A minibinder for a CENP-V/GFA domain-containing protein

How do you hold on to a surface that mixes acids, bases, aromatic rings and exposed loop backbone? Every polar group a binder covers gives up water and needs a partner in return. That is the problem at this site on the CENP-V/GFA domain-containing protein from Tamilnaduibacter salinus.

Here is the target: MTDLKHYHLTGGCACGAVRFEIESLMRPIIGCHCETCRRTSGHYWAATRGYRKDLRLLEDRGLKWFASSDVARRGFCQECGSSLLYEEYGSPEVSISGGVIDPPTGMSLAEHIGTAEASDYYGVHDPVPRHAECRISDRWRLPPLES

And here is our starting binder, 94 residues long: GERAEKRRRALEELEEIERLLERAERVAEELEEREEEMEEGERERKKAFARRVIARVARFVWEYAEELGPRGDELYYRIKDIADRGRLDMGFHQ

This is the structural model for those sequences.
Amino acid sequence: MTDLKHYHLTGGCACGAVRFEIESLMRPIIGCHCETCRRTSGHYWAATRGYRKDLRLLEDRGLKWFASSDVARRGFCQECGSSLLYEEYGSPEVSISGGVIDPPTGMSLAEHIGTAEASDYYGVHDPVPRHAECRISDRWRLPPLES
Amino acid sequence: GERAEKRRRALEELEEIERLLERAERVAEELEEREEEMEEGERERKKAFARRVIARVARFVWEYAEELGPRGDELYYRIKDIADRGRLDMGFHQ
């Protein structure tokens, strides 16, 4: 049974213009099938999440942000196009693409959300839980930060 | 100085933010409990109000993160809960 765990990970975009390190309590990978996630990442977006204060940008010359809604922005590499980060305005948390984390990650995909908006070119065949709406299971929510 | 002034503005605005949040929380609870029974016009007005409050509070927390400290985290989790309970399509997907 997978739970929230403490990880120490590195990662970055395809070209090296964005690199990061994170040492944080994190949830497993969750796949989001909503239209915005699909359009910004080129497929359903498989991401983990940890605390923003624990993320350190080792190289940020390529990092650019797209305000994807009134409440969120998405970080990508302007040089190579890699989709990397998702931040909700005001949040102490940050989501990170599983695909840009240097393996071995120690992570697995644990559930799918937003499947009502999945495209017709693919199916979901793994046995993990799936939810039509974009709402993760409570067990994967990070606890609030203590001061 | 500039920091003291910004902190004062944050504290002044926080009262209105709290009032809006309390209203939006009641709306979210109502949506969670009886959305299926609401007329379409009522439902859309309530969802629109909640979305506006969420966006307003998110930007407030973002602007005043340093001045708010842990209070900002609390406000963020409250708007996240409003979005969840109201089943609002706000882009809170992760």
């Amino acid at each position: 049974m997978t739970d929230l765990k403490h990880y120490h990970l590195t990662g970055g975009c395809a070209c090296g213009a964005v690199r990061f390190e994170i040492e944080s309590l994190m949830r497993p990978i969750i796949g989001c099938h909503c239209e915005t996630c699909r359009r910004t990442s080129g497929h359903y977006w498989a991401a983990t999440r940890g605390y923003r204060k624990d993320l350190r940008l080792l190289e940020d010359r390529g990092l650019k942000w797209f305000a994807s809604s009134d409440v969120a922005r998405r970080g990508f590499c302007q040089e190579c196009g890699s989709s990397l980060l998702y931040e909700e305005y005001g949040s102490p948390e940050v989501s990170i693409s599983g695909g840009v984390i240097d393996p071995p990650t120690g992570m697995s995909l644990a559930e799918h959300i937003g499947t009502a908006e999945a495209s017709d070119y693919y199916g979901v065949h793994d046995p993990v839980p799936r939810h039509a709406e974009c709402r993760i299971s409570d067990r994967w929510r990070l606890p609030p930060l203590e001061s | 100085g500039e920091r003291a002034e910004k902190r004062r503005r944050a504290l002044e605005e926080l009262e209105e933010i709290e009032r809006l949040l309390e209203r939006a929380e009641r709306v979210a609870e109502e949506l969670e409990e009886r959305e299926e029974e609401m007329e379409e016009g009522e439902r859309e007005r309530k969802k629109a109000f909640a979305r506006r409050v969420i966006a307003r509070v998110a930007r407030f927390v973002w602007e005043y993160a340093e001045e708010l400290g842990p209070r900002g985290d609390e406000l963020y989790y409250r708007i996240k809960d409003i979005a969840d309970r109201g089943r609002l399509d706000m882009g809170f997907h992760q």

The binder meets the target with its second helix, its third helix and a C-terminal loop. We compare each mutant with the working design, the best one so far. Every structure and binding effect we discuss is computed, and none is measured.

Mutant 1. With I to V at position 54, R to K at 59 and R to Q at 87, predicted binding comes out weaker than for the working design. Position 54 only grazes target V71 either way. But binder R59 gives up its hydrogen bond to the backbone of target D70, and neutral Q87 loses the salt bridge to target E133. Either loss could contribute.

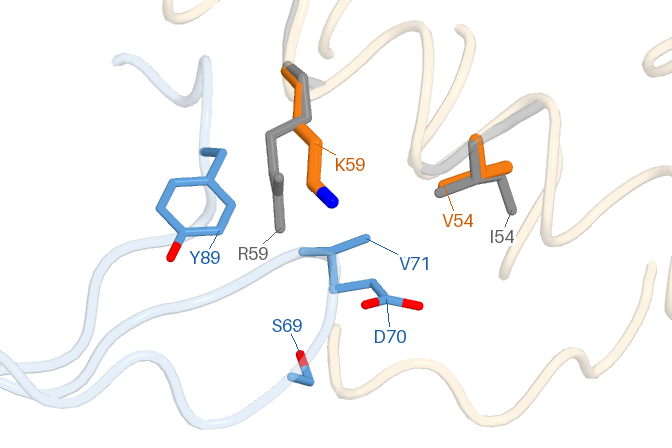
The edits R to K at 59 and I to V at 54 near target D70 and V71, with old side chains gray, new ones orange and target residues blue. Here and below, any dashes link polar atoms that lie close in one sampled model; some don't hold up in repeat predictions, and the text doesn't count them.

Mutant 2. Next, V to I at position 61 and W to H at 62: the model has this binding much like the working design. Both sit in the second helix. Isoleucine rests on target G90 as valine does, and histidine keeps target Y89 while losing target R73. A large ring at 62 appears dispensable.

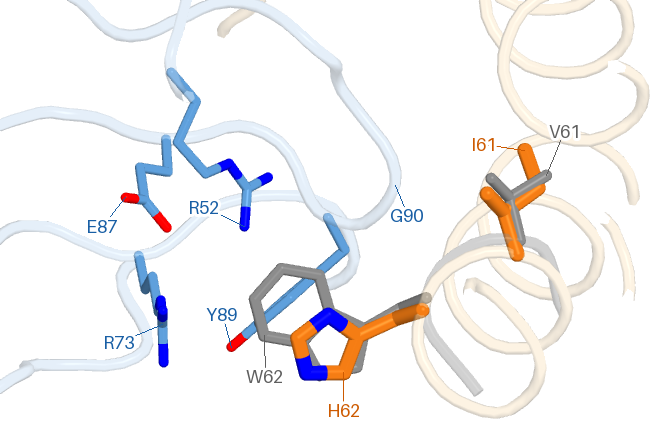
The edits W to H at 62 and V to I at 61, with target R73, Y89 and G90.

Mutant 3. Should we adopt Y to I at position 76 and Y to W at 77, the target is predicted to be held far more weakly. In the working design's third helix, Y76 hydrogen-bonds to target R49 and E88 and covers target G90 through P92. Its neighbor Y77 lies against target P92 and P144 and hydrogen-bonds to target E93. Both hydroxyls disappear, but the mutant has no reliable placement, so we cannot apportion the damage.

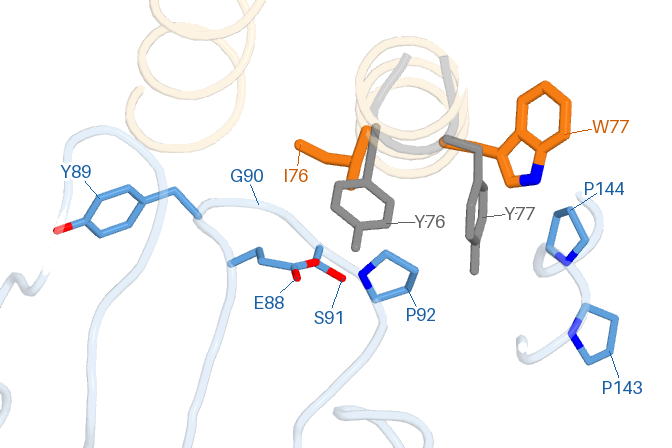
The edits Y to I at 76 and Y to W at 77, with target E88 through P92 and P144.

Mutant 4. With D to G at position 73, Y to F at 77 and R to K at 87, the binder is expected to bind about as before. Glycine leaves target P92, and lysine fails to keep the bridge to target E133. Phenylalanine stays on target P92 but loses target E93 and P144. Those links may be expendable, or offset by shifts elsewhere, such as binder A55 settling against target D70.

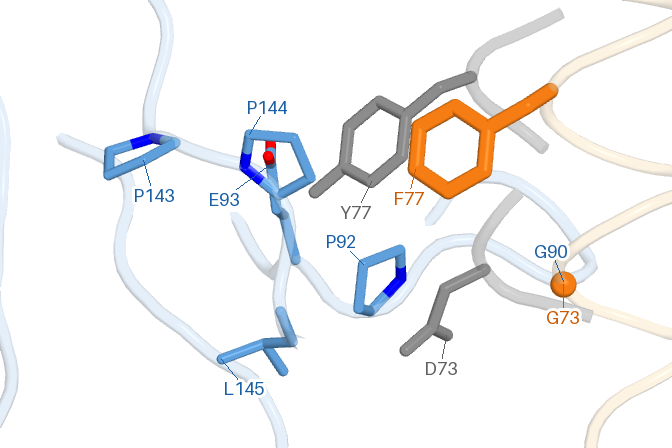
The edits Y to F at 77 and D to G at 73, with target P92, E93 and P144.

Mutant 5. With P to K at position 70, computed binding comes out about equal to the working design. The proline, in the third helix, leans on the target's last residue, S147, while lysine only brushes target E146. An opposite charge nearby seems to offer little without a steady pairing.

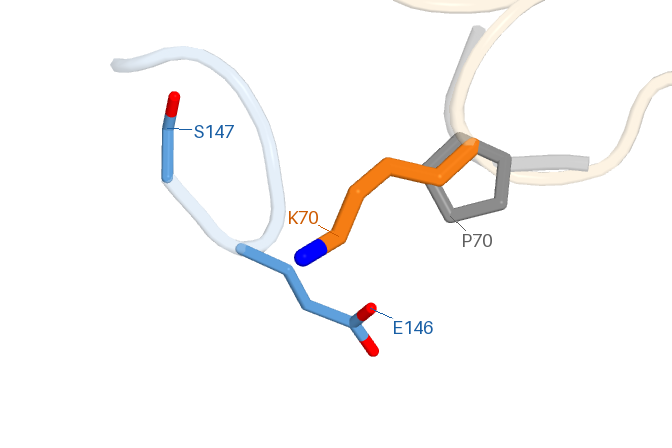
The edit P to K at 70, with target E146 and S147.

Mutant 6. Now R to L at position 71, K to R at 80 and M to V at 90: this one is predicted to bind more tightly. Position 71 has no lasting target contact either way. Valine keeps methionine's packing on target V71, though the backbone hydrogen bond to target S69 goes. Binder R80 switches the salt bridge from target E88 to E93, still close to the target's positive R49 and R141. Arginine's broader charged group may fit better, but no edit is isolated. We carry all three forward.

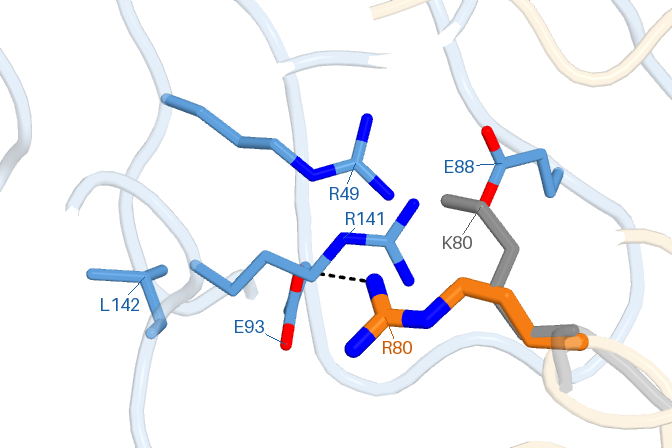
The edit K to R at 80, with target R49, E88, E93 and R141.

Mutant 7. Should we adopt V to L at position 61 and D to N at 73, the model says the target will be held more tightly. Leucine reaches target Y89 as well as G90. Asparagine stays on target P92 and adds a hydrogen bond to the backbone of target G90, with a donor that aspartate lacks. These gains plausibly outweigh binder R59 losing its hold on target D70 and Y89. Both edits join the working design.

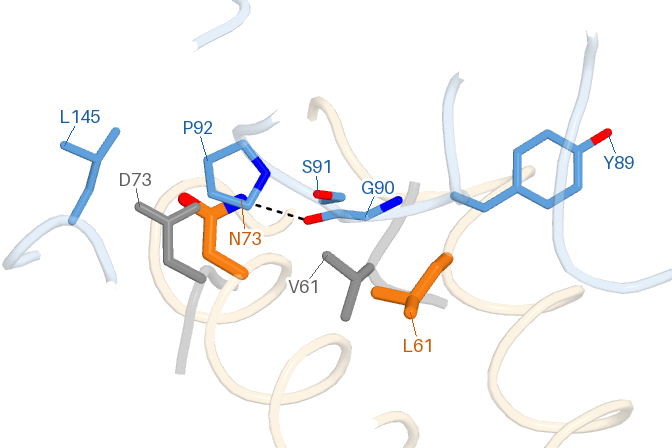
The edits D to N at 73 and V to L at 61, with target Y89, G90 and P92.

Mutant 8. With A to E at position 58, L to V at 61 and F to M at 92, the binder is expected to bind far less avidly. Glutamate puts a charge against the target's nonpolar V71, and valine falls short of target Y89. In the binder's loop, methionine keeps target E88 but loses phenylalanine's contact with V71. Poorer nonpolar packing is a likely common cause.

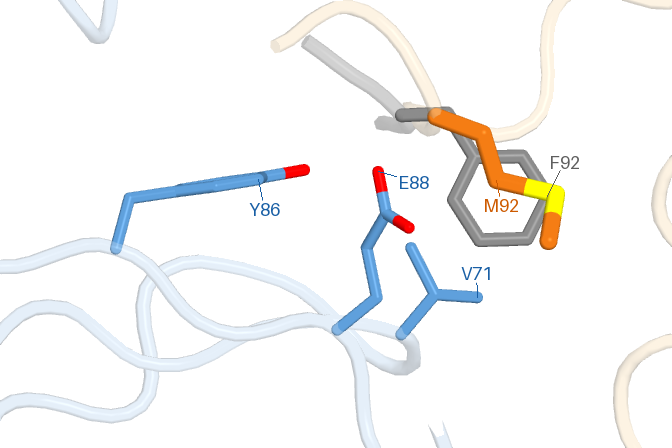
The edit F to M at 92, with target V71, Y86 and E88.

Mutant 9. With L to I at position 61 alone, predicted binding comes out weaker. Isoleucine touches target G90 but misses Y89, and binder N73 loses its hydrogen bond to target G90. These side chains are isomers, so the lesson is shape. Isoleucine branches next to the backbone, like valine, while leucine branches farther out, apparently where it can meet the target's ring.

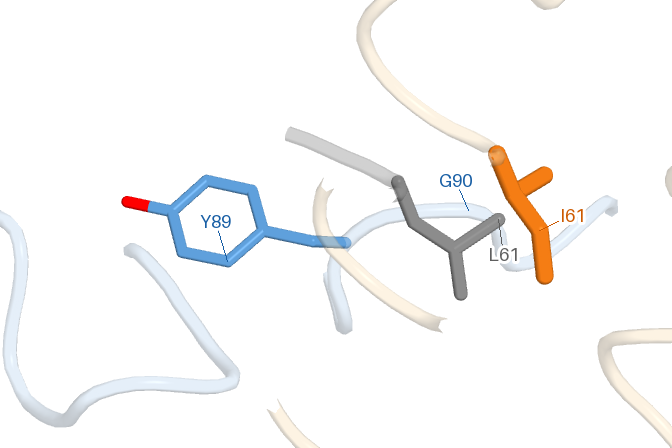
The edit L to I at 61, with target Y89 and G90.

Mutant 10. Take R to N at position 59, Y to I at 77 and R to K at 87: the modelled binder binds far more loosely. None of the new side chains keeps a stable target contact. Binder R59 is already marginal, and K87 is tolerated in mutant 4. Suspicion therefore falls on position 77, where isoleucine abandons target P92, P144 and E93. Phenylalanine keeps P92, suggesting that a suitably sized ring matters more than the hydroxyl.

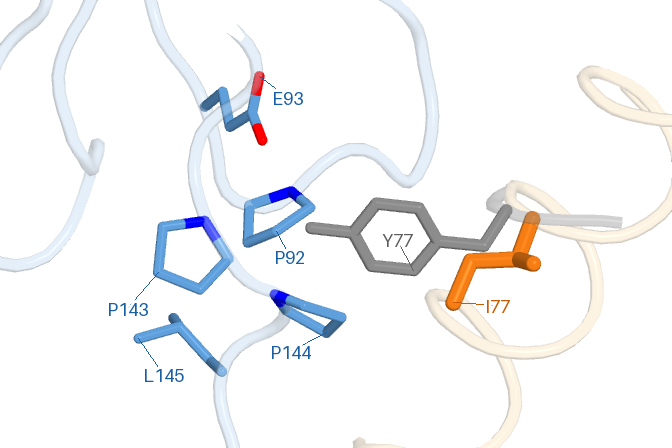
The edit Y to I at 77, with target P92, E93 and P144.

Mutant 11. Should we adopt F to E at position 92, H to Y at 93 and Q to D at 94, the predicted hold on the target weakens. Binder E92 trades packing on target V71 and E88 for hydrogen bonds to target S68 and S69 and a salt bridge to target R74. Binder Y93 still meets target C32 and C37, but loses histidine's contact with target C34 and the backbone hydrogen bonds to target Y86 and E88. Binder D94 brings a like charge near that E88. The new polar contacts apparently cannot cover these costs.

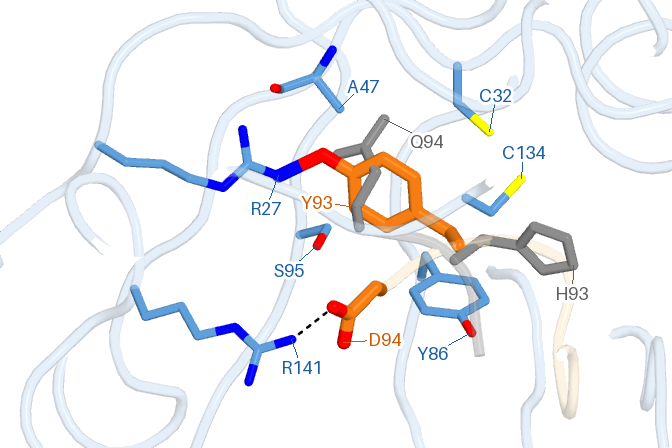
The edits H to Y at 93 and Q to D at 94, with target R27, C32 and Y86.

Mutant 12. With W to Q at position 62 and Q to S at 94, the binder is expected to bind much as before. Glutamine stays against target Y89 and adds a hydrogen bond to it. Serine replaces a loosely engaged terminal residue, making backbone hydrogen bonds to target R27, R49 and S95 and touching target I136. Perhaps these bonds merely replace bonds to water.

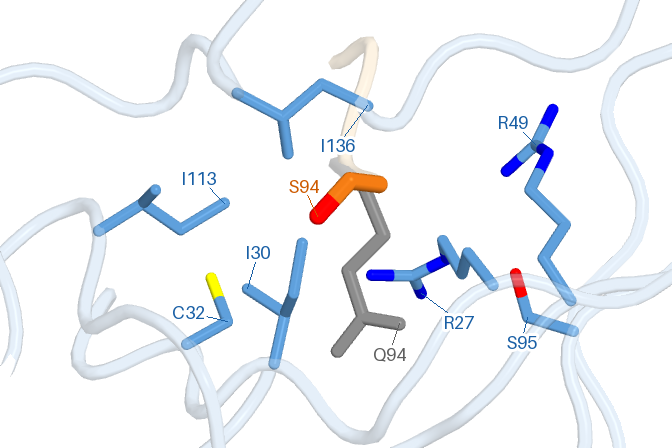
The edit Q to S at 94, with target R27, R49, S95 and I136.

Mutant 13. With E to D at position 74 and Y to N at 76, computed binding comes out far weaker. The shorter acid loses its hydrogen bond to target S147. Asparagine hydrogen-bonds to target E88 and the backbone of target Y89, but lets go of target R49 and P92, and neighboring binder Y77 loses its bond to target E93. A small amide probably cannot replace tyrosine's combination of reach and flat surface.

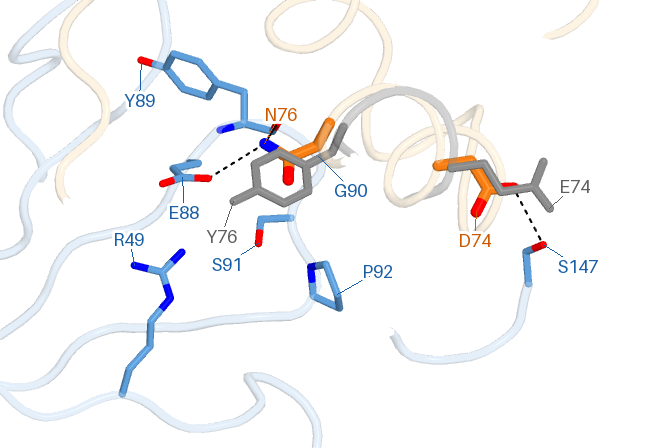
The edits Y to N at 76 and E to D at 74, with target R49, E88, P92 and S147.

Mutant 14. Now W to K at position 62: the prediction is tighter binding. Lysine packs against target Y89, as tryptophan does, and binder N73 actually loses its hydrogen bond to target G90. Lysine can lay its carbon chain or its charge against an aromatic ring, but the contacts do not explain the gain. This edit enters the working design.

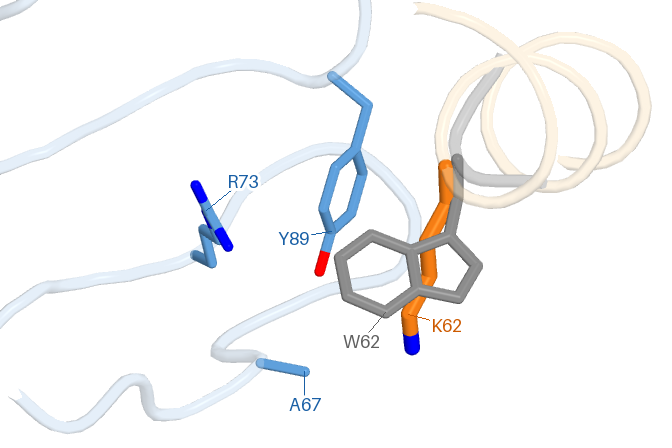
The edit W to K at 62, with target A67, R73 and Y89.

Mutant 15. Should we adopt R to K at position 59, the target is predicted to be held about equally tightly. Both side chains only skim target D70. The arginine's original hydrogen bond is already gone here, so this tells us little about the same edit in mutant 1.

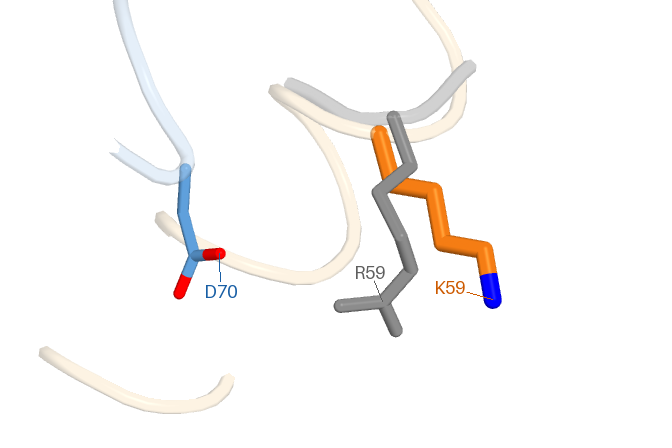
The edit R to K at 59, with target D70.

Mutant 16. With Q to I at position 94, the binder is expected to bind about as avidly as before. Glutamine here hydrogen-bonds to target R27 and rests on target C32 and W45. Isoleucine keeps that packing, adds target I30 and A47, and bonds through its backbone to target R27, R49 and S95. As with serine, a busier terminus brings no clear predicted benefit.

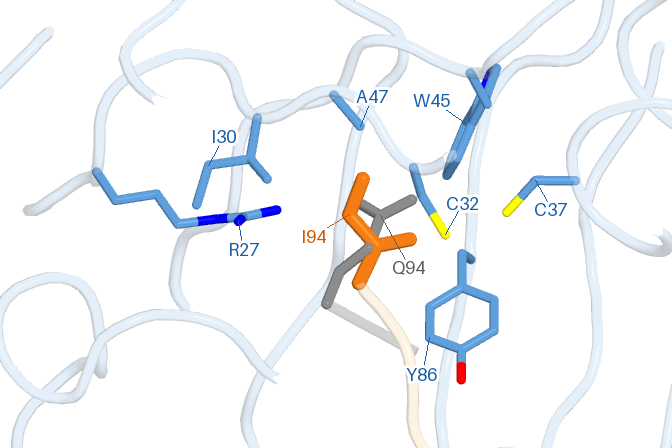
The edit Q to I at 94, with target R27, I30, C32, W45 and A47.

Mutant 17. With L to K at position 61, Y to L at 76 and G to E at 91, predicted binding comes out far weaker. The model finds no trustworthy arrangement, so we reason from the old contacts. A charge replaces the leucine on target Y89 and G90, and position 76 loses its ring and hydroxyl. Glutamate may also crowd the binder's loop, where glycine's backbone bonds to target Y86. Any of these could be responsible.

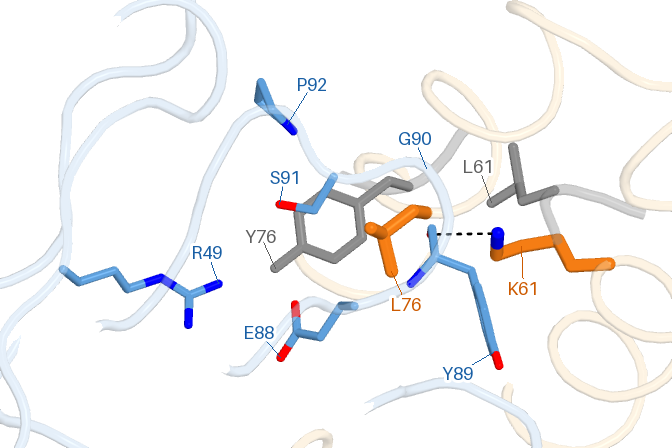
The edits Y to L at 76 and L to K at 61, with target R49 and E88 through P92.

Mutant 18. Consider A to S at position 55, R to E at 59 and N to H at 73: modelled binding is about the same as for the working design. Serine adds a hydrogen bond to target D70, glutamate makes no sustained contact, and histidine takes over asparagine's place on target P92. These positions seem permissive, although small effects could cancel.

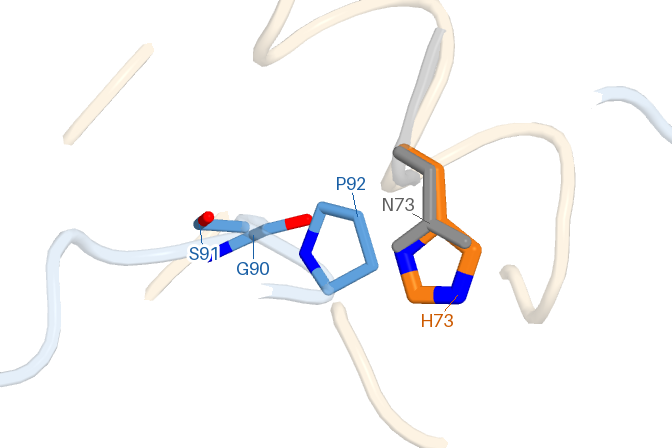
The edit N to H at 73, with target G90, S91 and P92.

Our best design is therefore mutant 14, which is predicted to bind far more strongly than the start, with a confidently modelled interface. It carries V to L at 61, W to K at 62, R to L at 71, D to N at 73, K to R at 80 and M to V at 90.

Its sequence is: GERAEKRRRALEELEEIERLLERAERVAEELEEREEEMEEGERERKKAFARRVIARVARFLKEYAEELGPLGNELYYRIRDIADRGRLDVGFHQ

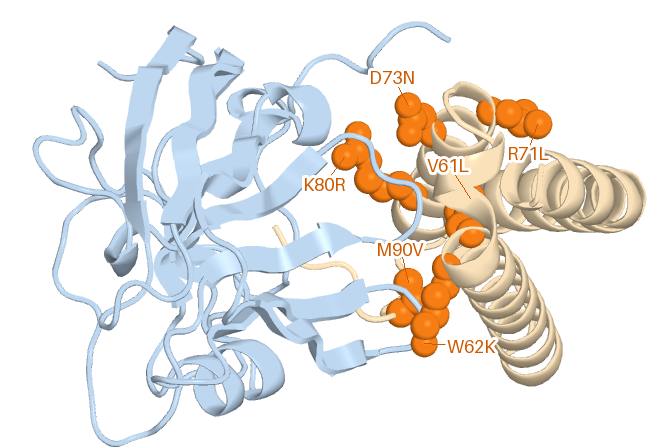
The final complex, with the target pale blue, the binder pale orange and side chains that differ from the start as orange spheres.

So what does this target want? The predictions favor close coverage of its stretch from E88 to E93. Keep tyrosine at binder position 76, bonding to target R49 and E88, and tyrosine or perhaps phenylalanine at 77, on target P92. Every mutant lacking binder Y76 is predicted to bind far more weakly, although each carries other edits. Against target Y89, the clearest preferences are leucine at 61 and lysine at 62.

The favored design also pairs binder R80, D84 and R87 with target E93, R141 and E133, respectively, though the individual worth of those bridges is unsettled. Its loop keeps G91 and H93 for backbone hydrogen bonds, and F92 joins binder A58 against target V71. Positions 55, 59, 70 and 73 look more forgiving, and 94 accepts several neutral residues.

The predictions argue against early branching at 61 and against nonaromatic residues at 76 or 77. With less certainty, they also discourage charges at 58, 61, 91 and 92, and an acid at 94 beside target E88. Above all, they favor side chains that fit this surface, since extra hydrogen bonds alone do not reliably improve computed binding.